The target was the PduH protein from Rubrobacteraceae, represented by a sequence that may cover only one domain. The site of interest combined helices, strands and loops, and presented both charged and hydrophobic side chains.

Target sequence: MPAAGRRNVTPDEPERPAIHVALGNEADERLYGRVAVGAEEEGIPCRLVPEEGSDAVALAFSAAGSSRLGVGVGVASGRVAVHERHMPAGRPVVATEAGDRAEDACRQAGSNAARLVIGVPLWLLQER

The starting design was a minibinder of 64 residues, with two helices joined by a loop.

Starting sequence: MSPRLQELRRQQVEVAEGLENVRRQLAADPDDEEAQEKREAYVDELEEILRQLFEAVEEERRRQ

A model of the two together, with the target as the first chain:
């Protein structure tokens, strides 16, 4: 009997606030890396969160909802979306049909996501 | 930071605070029609502020 050999990813690990990124259909860690580069150029960290789906907007909305910064990026099926938790689910801040230019679109999405929170007091972004 | 960016950031913070307040009002009373109208107005305002913010940030980066 294995002693529960699976790795537990615990949501209560001590984490600094970060932009959450969700990858769906036709997206992988390479595209996450491009998002993270774009955000870190603006000084804001990213974290990859486990999600599934083919709708980049829905992924971004879910990611924004779980982020303490209130900002999420979703990548799926040749689309990249940036969402902010105050926007309605169907109204992302940015959505791009990237197609073959997915890497550049992901870097731009990371930069745009970071720009949503630069200069905003963190206590305002956090939920109680 | 340029004066335009500073003003857009101030507006962004103000609208986000308004949306937090309206969200609490709607959690307490989902049928509050005044709060529903305020929420829609704040969402439209936020969307426009964010669009202008991206333009202003791009303009500032290009001048560097």
């Amino acid at each position: 009997m294995p002693a529960a050999g699976r790795r537990n990813v615990t949501p209560d690990e001590p984490e600094r606030p970060a932009i959450h990124v969700a990858l769906g259909n036709e997206a992988d860690e390479r595209l996450y890396g491009r998002v993270a580069v774009g955000a870190e150029e603006e000084g804001i960290p990213c974290r990859l969160v486990p999600e599934e789906g083919s709708d980049a907007v829905a992924l971004a909305f879910s990611a924004a909802g779980s982020s303490r910064l209130g900002v999420g990026v979703g990548v799926a099926s040749g689309r990249v979306a940036v969402h902010e938790r105050h926007m309605p689910a169907g109204r992302p801040v940015v959505a791009t049909e990237a197609g073959d230019r997915a890497e550049d679109a992901c870097r731009q999405a990371g930069s745009n996501a970071a720009r949503l929170v630069i200069g905003v007091p963190l206590w305002l972004l956090q939920e109680r | 930071m340029s004066p335009r960016l500073q003003e857009l950031r101030r507006q962004q913070v103000e609208v986000a605070e308004g949306l937090e307040n309206v969200r609490r009002q709607l959690a307490a009373d989902p049928d509050d029609e005044e709060a529903q109208e305020k929420r829609e107005a704040y969402v439209d305002e936020l969307e426009e502020i964010l669009r202008q913010l991206f333009e202003a940030v791009e303009e500032e980066r290009r001048r560097q």

All structures and binding effects described here were computed, and none was measured. Each variant was made from, and compared with, the best design up to that point, termed the reference. The first reference was the starting design, which the model could not place on the target with confidence.

The substitution p.Leu19Met, in the binder's first helix, gave a poorer predicted binder. It exchanged a branched hydrophobic side chain for a more flexible one. Neither design had a dependable position on the target, so the decline could not be traced to a contact.

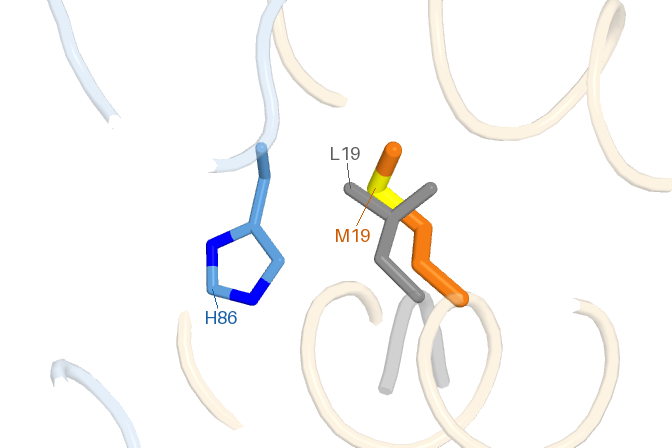
The p.Leu19Met substitution near target His86, with the old side chain in gray, the new one in orange and the target's residues in blue. Dashes in these pictures mark polar contacts in a single prediction; the description keeps to bonds found in a majority of the models.

At the adjacent position, p.Glu20Gln had a negative predicted effect. The amide preserved the size of glutamate while removing its charge, but the binder's placement stayed uncertain and offered no explanation.

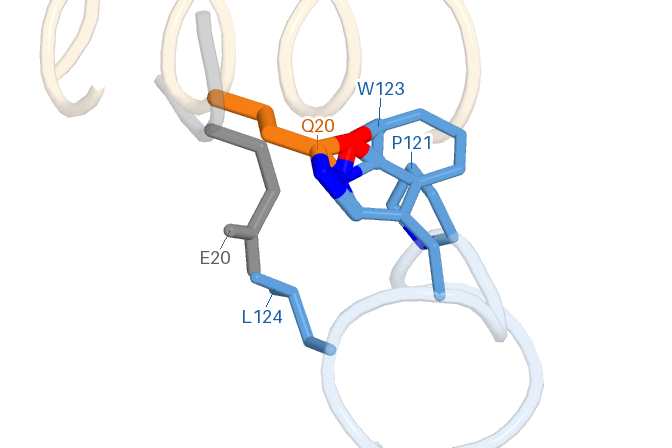
The p.Glu20Gln substitution with target Pro121, Trp123 and Leu124, the old binder superimposed on the new pose.

A variant combining p.Val43Ile and p.Val57Ala in the second helix was predicted to bind worse. One hydrophobic side chain grew and the other shrank. No reliable complex emerged, and their separate effects could not be distinguished.

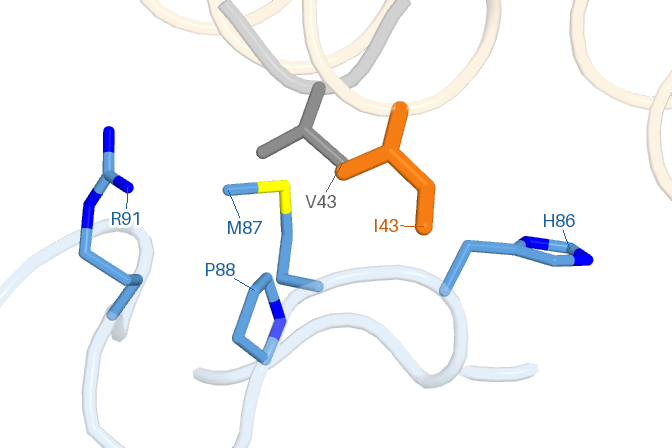
The p.Val43Ile substitution beside target His86, Met87, Pro88 and Arg91.

With p.Glu58Gln, late in the second helix, the design was less likely to bind, by the model. A negative charge had been removed, but the binding arrangement was unresolved both with and without it.

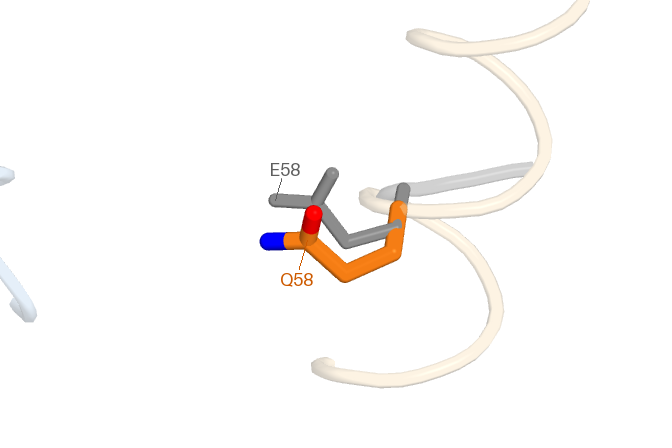
The p.Glu58Gln substitution, with the old binder superimposed on the new pose and no target residue near enough to show.

The pair p.Glu20Lys and p.Phe54His scored below the reference in the prediction. It reversed a charge on the first helix and put a more polar ring on the second. Without a trustworthy interface, neither change could be singled out, and the starting design remained the reference.

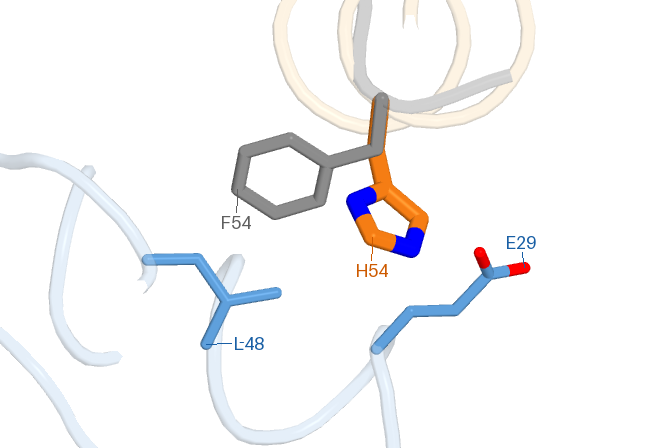
The p.Phe54His substitution with target Glu29 and Leu48, the old binder superimposed on the new pose.

The substitution p.Arg51Gln, midway along the second helix, produced a better predicted binder and was carried forward. The model now placed the binder confidently, with Gln51 hydrogen-bonded to the backbone of target Val93, a strand residue. An amide is well suited to pairing with exposed strand backbone. Removing a positive charge may also have eased the approach to a surface bearing Arg91 and Arg115, although the earlier arrangement was too uncertain to confirm this.

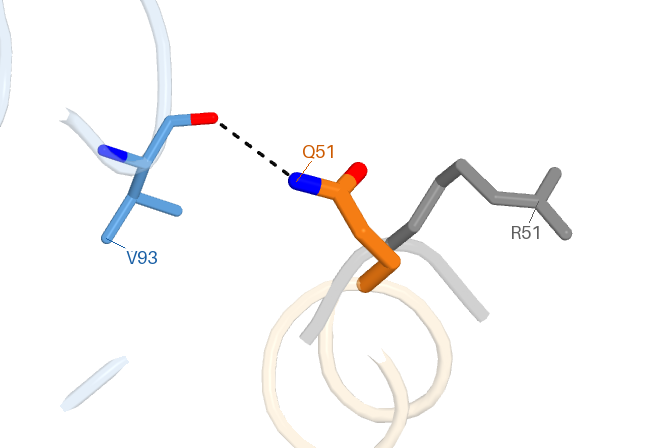
The p.Arg51Gln substitution beside target Val93.

Against this new reference, p.Arg9Leu in the first helix was predicted to bind far worse. Arg9 had donated hydrogen bonds to the backbone of target Arg115, Leu116 and Ile118, where a helix gives way to a loop, and had lain against Val117 and Val120. Leucine offers hydrophobic surface but cannot donate side-chain hydrogen bonds. The variant lost its defined placement, suggesting that the arginine had anchored the binder on these backbone carbonyls.

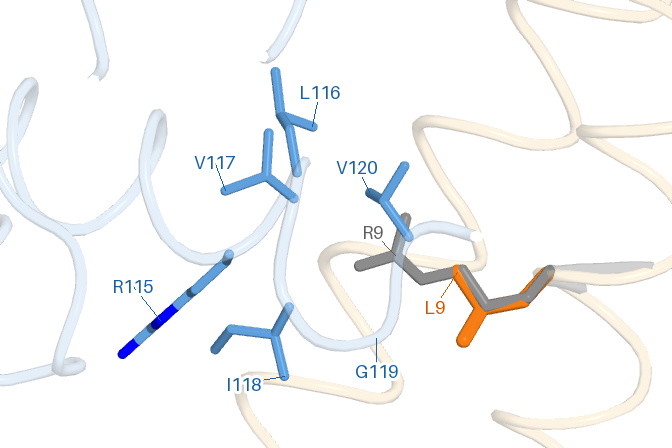
The p.Arg9Leu substitution with target residues Arg115 to Val120, the variant superimposed on the earlier design's pose.

One helical turn further on, p.Gln12Val had a strongly negative predicted effect. Gln12 had only grazed target Leu116, yet the valine variant could not be positioned reliably. So slight a contact hardly explained the loss, and valine's poorer fit to a helical backbone may have contributed.

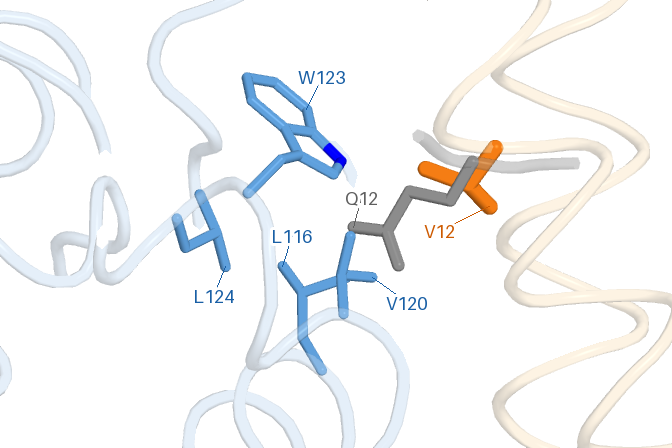
The p.Gln12Val substitution near target Leu116, Val120, Trp123 and Leu124.

The variant p.Val57Leu scored below the reference in predicted binding. Val57, on the second helix, had rested against target Arg115, and with leucine the complex became uncertain. Alanine had also fared worse here, though alongside another substitution, so the position may have suited a side chain of about valine's size.

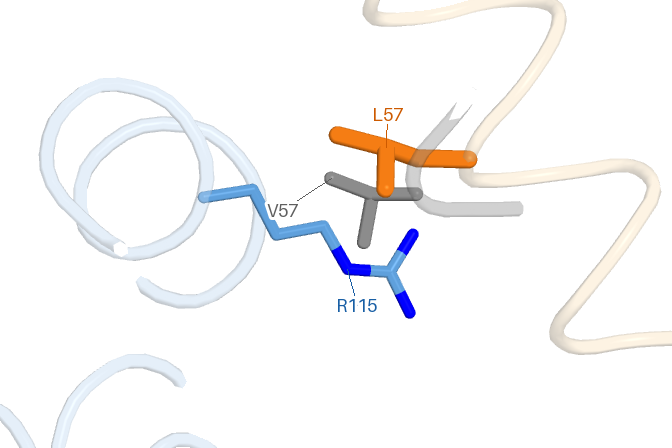
The p.Val57Leu substitution beside target Arg115.

Introducing p.Leu19His into the first helix made the design much less likely to bind, by the model. Leu19 had made only marginal contact with target His86, and the histidine variant had no settled position. Since methionine had also been unfavorable, leucine's particular shape may have supported the packing between the binder's helices, which a polar ring would be expected to disturb more severely.

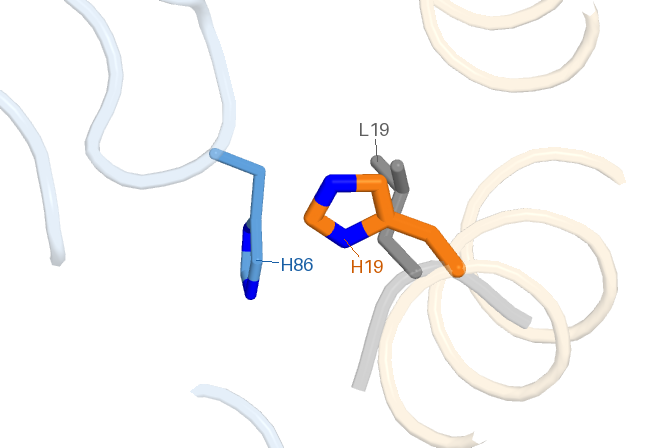
The p.Leu19His substitution near target His86, the variant superimposed on the earlier design's pose.

The substitution p.Glu17Pro yielded a far poorer predicted binder. Glu17 had no persistent contact with the target, but it lay within the first helix, where proline removes a backbone hydrogen-bond donor and tends to introduce a kink. Distortion of the helix carrying Arg9 was a plausible reason why a confident complex was no longer obtained.

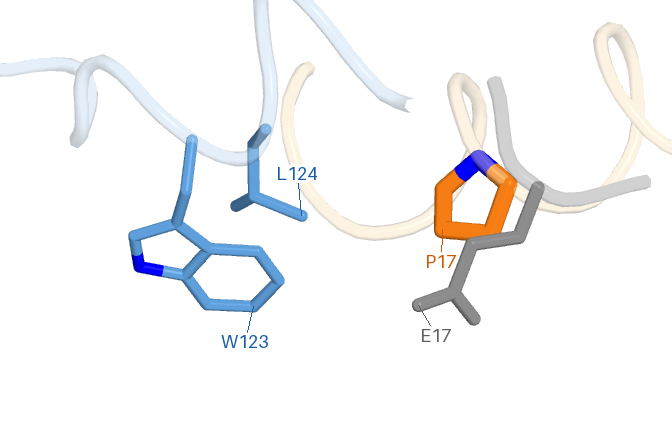
The p.Glu17Pro substitution with target Trp123 and Leu124.

For p.Glu48Ser, in the second helix, the predicted effect was positive, and the variant became the reference. Neither glutamate nor serine engaged the target consistently, so the contacts did not account for the gain. Any benefit was presumably indirect, perhaps arising from reduced charge on an acidic stretch of the binder.

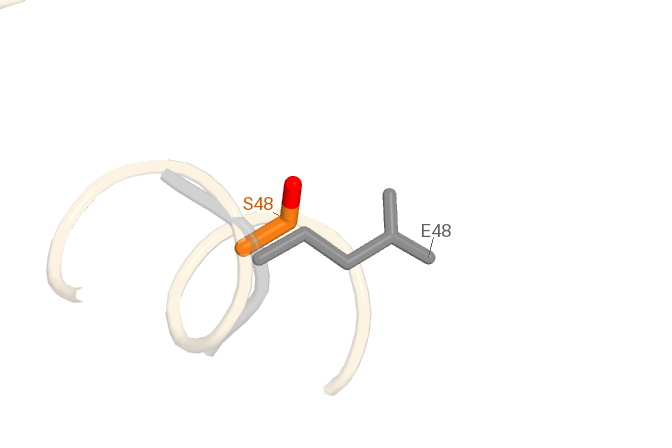
The p.Glu48Ser substitution, with no target residue near enough to show.

Next to that position, p.Glu47Phe was predicted to bind better and was also retained. Glu47 had lain against target Met87 and formed a salt bridge with Arg91. Phe47 gave up the salt bridge but packed against Met87, Arg91 and Val93. Methionine, valine and the aliphatic stem of arginine together offer a largely nonpolar surface, and covering it with an aromatic ring appeared to be worth more than the charge pair.

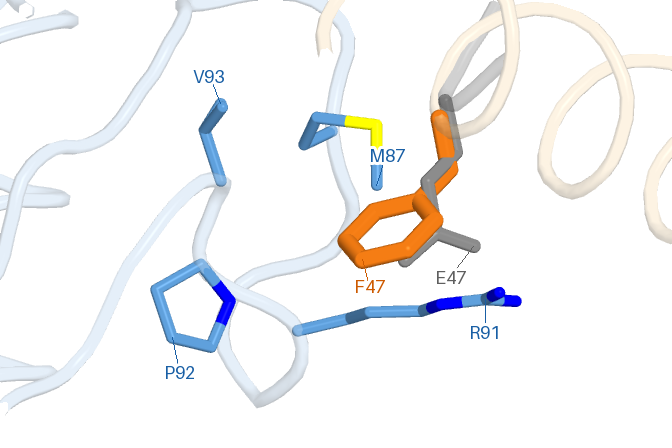
The p.Glu47Phe substitution among target Met87, Arg91, Pro92 and Val93.

The variant p.Glu58Val scored about level with the reference in the prediction and was not adopted. Glu58 had formed a salt bridge with target Arg115, which the shorter valine merely brushed. The bridge therefore seemed dispensable in this background. The earlier decline with glutamine had occurred in a design without a defined interface, and could not be assigned to this interaction.

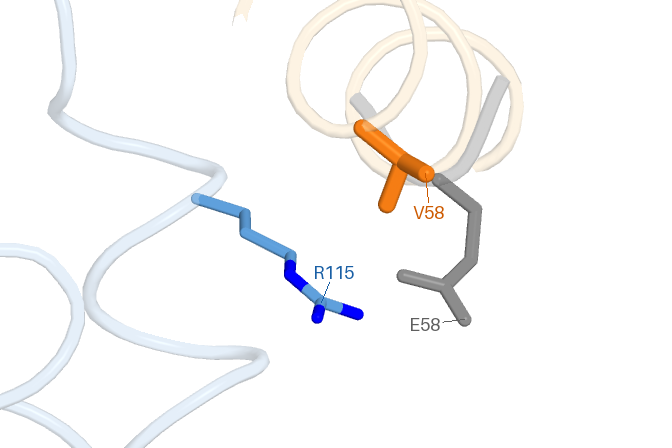
The p.Glu58Val substitution beside target Arg115.

Together, p.Arg23Asp and p.Phe47Pro had a large negative predicted effect. Arg23, on the first helix, had hydrogen-bonded to the backbone of target His86, a bond that the shorter, acidic aspartate could not donate. Proline removed the ring that had covered Met87, Arg91 and Val93, and was also liable to bend the second helix. Either change could have caused the accompanying loss of a reliable binding mode.

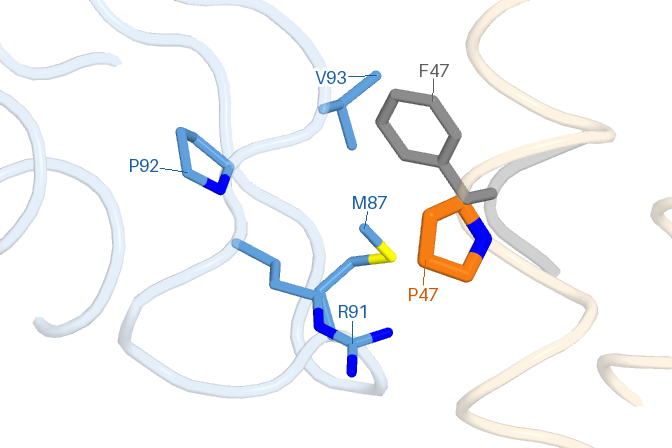
The p.Phe47Pro substitution among target Met87, Arg91, Pro92 and Val93.

With p.Asp44Asn, in the second helix, the design was about as likely to bind as before, by the model, and the reference was unchanged. The salt bridge from Asp44 to target Arg91 became a hydrogen bond from Asn44 to the same residue. A neutral acceptor of similar size apparently served this arginine as well as a charged one.

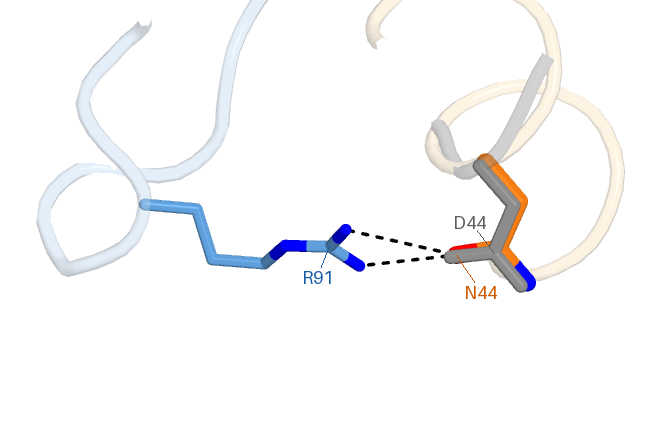
The p.Asp44Asn substitution beside target Arg91.

The charge reversal p.Glu58Arg gave a poorer predicted binder. The salt bridge to target Arg115 disappeared, and Arg58 made no lasting contact in its place. Because valine had been tolerated, loss of the bridge alone was an unlikely explanation. Repulsion between the binder's new arginine and the target's was more plausible.

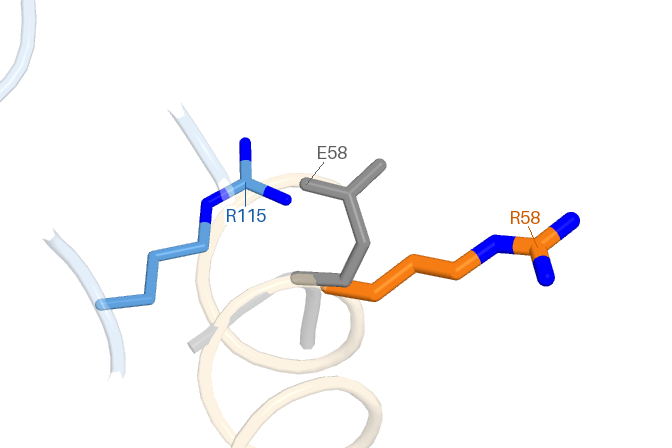
The p.Glu58Arg substitution near target Arg115.

A design carrying p.Phe47Asn was predicted to bind much worse. The packing of Phe47 against target Met87, Arg91 and Val93 gave way to a complex that could not be modelled with confidence. Asparagine is small, polar and less favorable in helices, and lacks both the broad surface of phenylalanine and the reach and charge of the original glutamate. This single substitution supported the inference that coverage of the patch mattered.

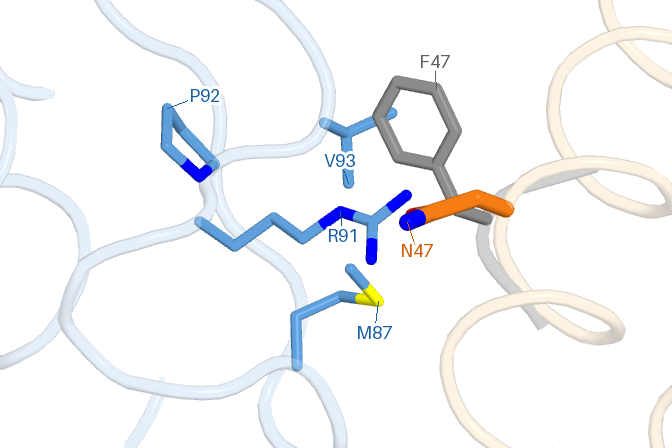
The p.Phe47Asn substitution with target Met87, Arg91, Pro92 and Val93, the variant superimposed on the earlier design's pose.

The combination of p.Asp31Gly and p.Phe54Ile scored above the reference in predicted binding and was kept. Position 31, in the binder's connecting loop, had no regular target contact before or after, although glycine may have relaxed the turn. On the second helix, Phe54 had packed against target Val93, Val94, Asn112, Arg115 and Leu116, whereas Ile54 retained only Asn112, Arg115 and Leu116. A more compact hydrophobic side chain may have seated better against this target helix, but the gain could not be assigned to either substitution alone.

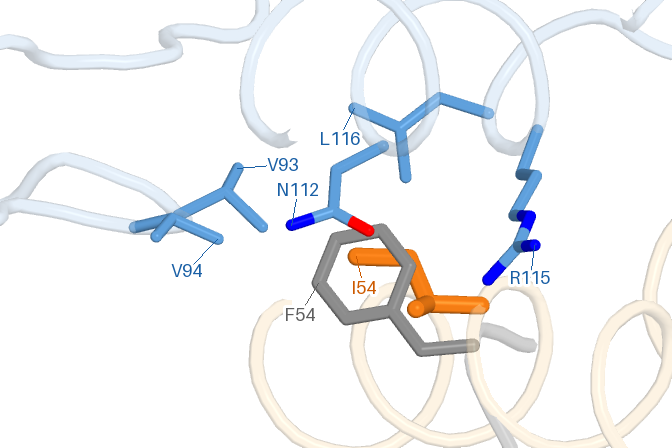
The p.Phe54Ile substitution among target Val93, Val94, Asn112, Arg115 and Leu116.

This variant was the best design overall. It carried p.Asp31Gly, p.Glu47Phe, p.Glu48Ser, p.Arg51Gln and p.Phe54Ile, had a confidently modelled interface, and was predicted to bind far better than the starting design.

Final sequence: MSPRLQELRRQQVEVAEGLENVRRQLAADPGDEEAQEKREAYVDELFSILQQLIEAVEEERRRQ

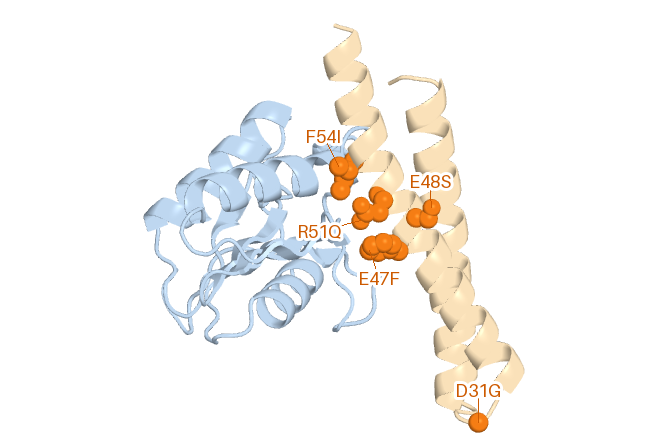
The final complex, with the target in pale blue, the binder in pale orange and the side chains that differ from the start as orange spheres.

Overall, the predictions favored a binder that combined hydrophobic packing with hydrogen bonds to the target's backbone. The best-supported polar positions were binder Arg9, whose long donor side chain reached the backbone of target Leu116 and Ile118 in the final complex, and Gln51, whose neutral amide met the backbone of Val93. Position 47 favored a large aromatic ring over target Met87, Arg91 and Val93. Binder Leu46, Leu50, Ile54 and Val57 extended this nonpolar face from target Met87 across Leu116 to Ile118, although Leu46 and Leu50 were never varied. Around target His86, binder Ala16 and Leu19 supplied packing, while Glu20 and Arg23 supplied hydrogen bonds whose individual value was not established.

The salt bridges that were probed appeared less important. Binder position 44 accepted an acid or an amide opposite target Arg91, and position 58 accepted glutamate or valine opposite Arg115, while the bridge from binder Arg61 to target Glu42 went untested. Away from the interface, the predictions favored Ser48 and, together with Ile54, Gly31. They disfavored arginine at 51 or 58, leucine at 9 or 57, valine at 12, methionine or histidine at 19, a small polar side chain at 47, and proline within the helices.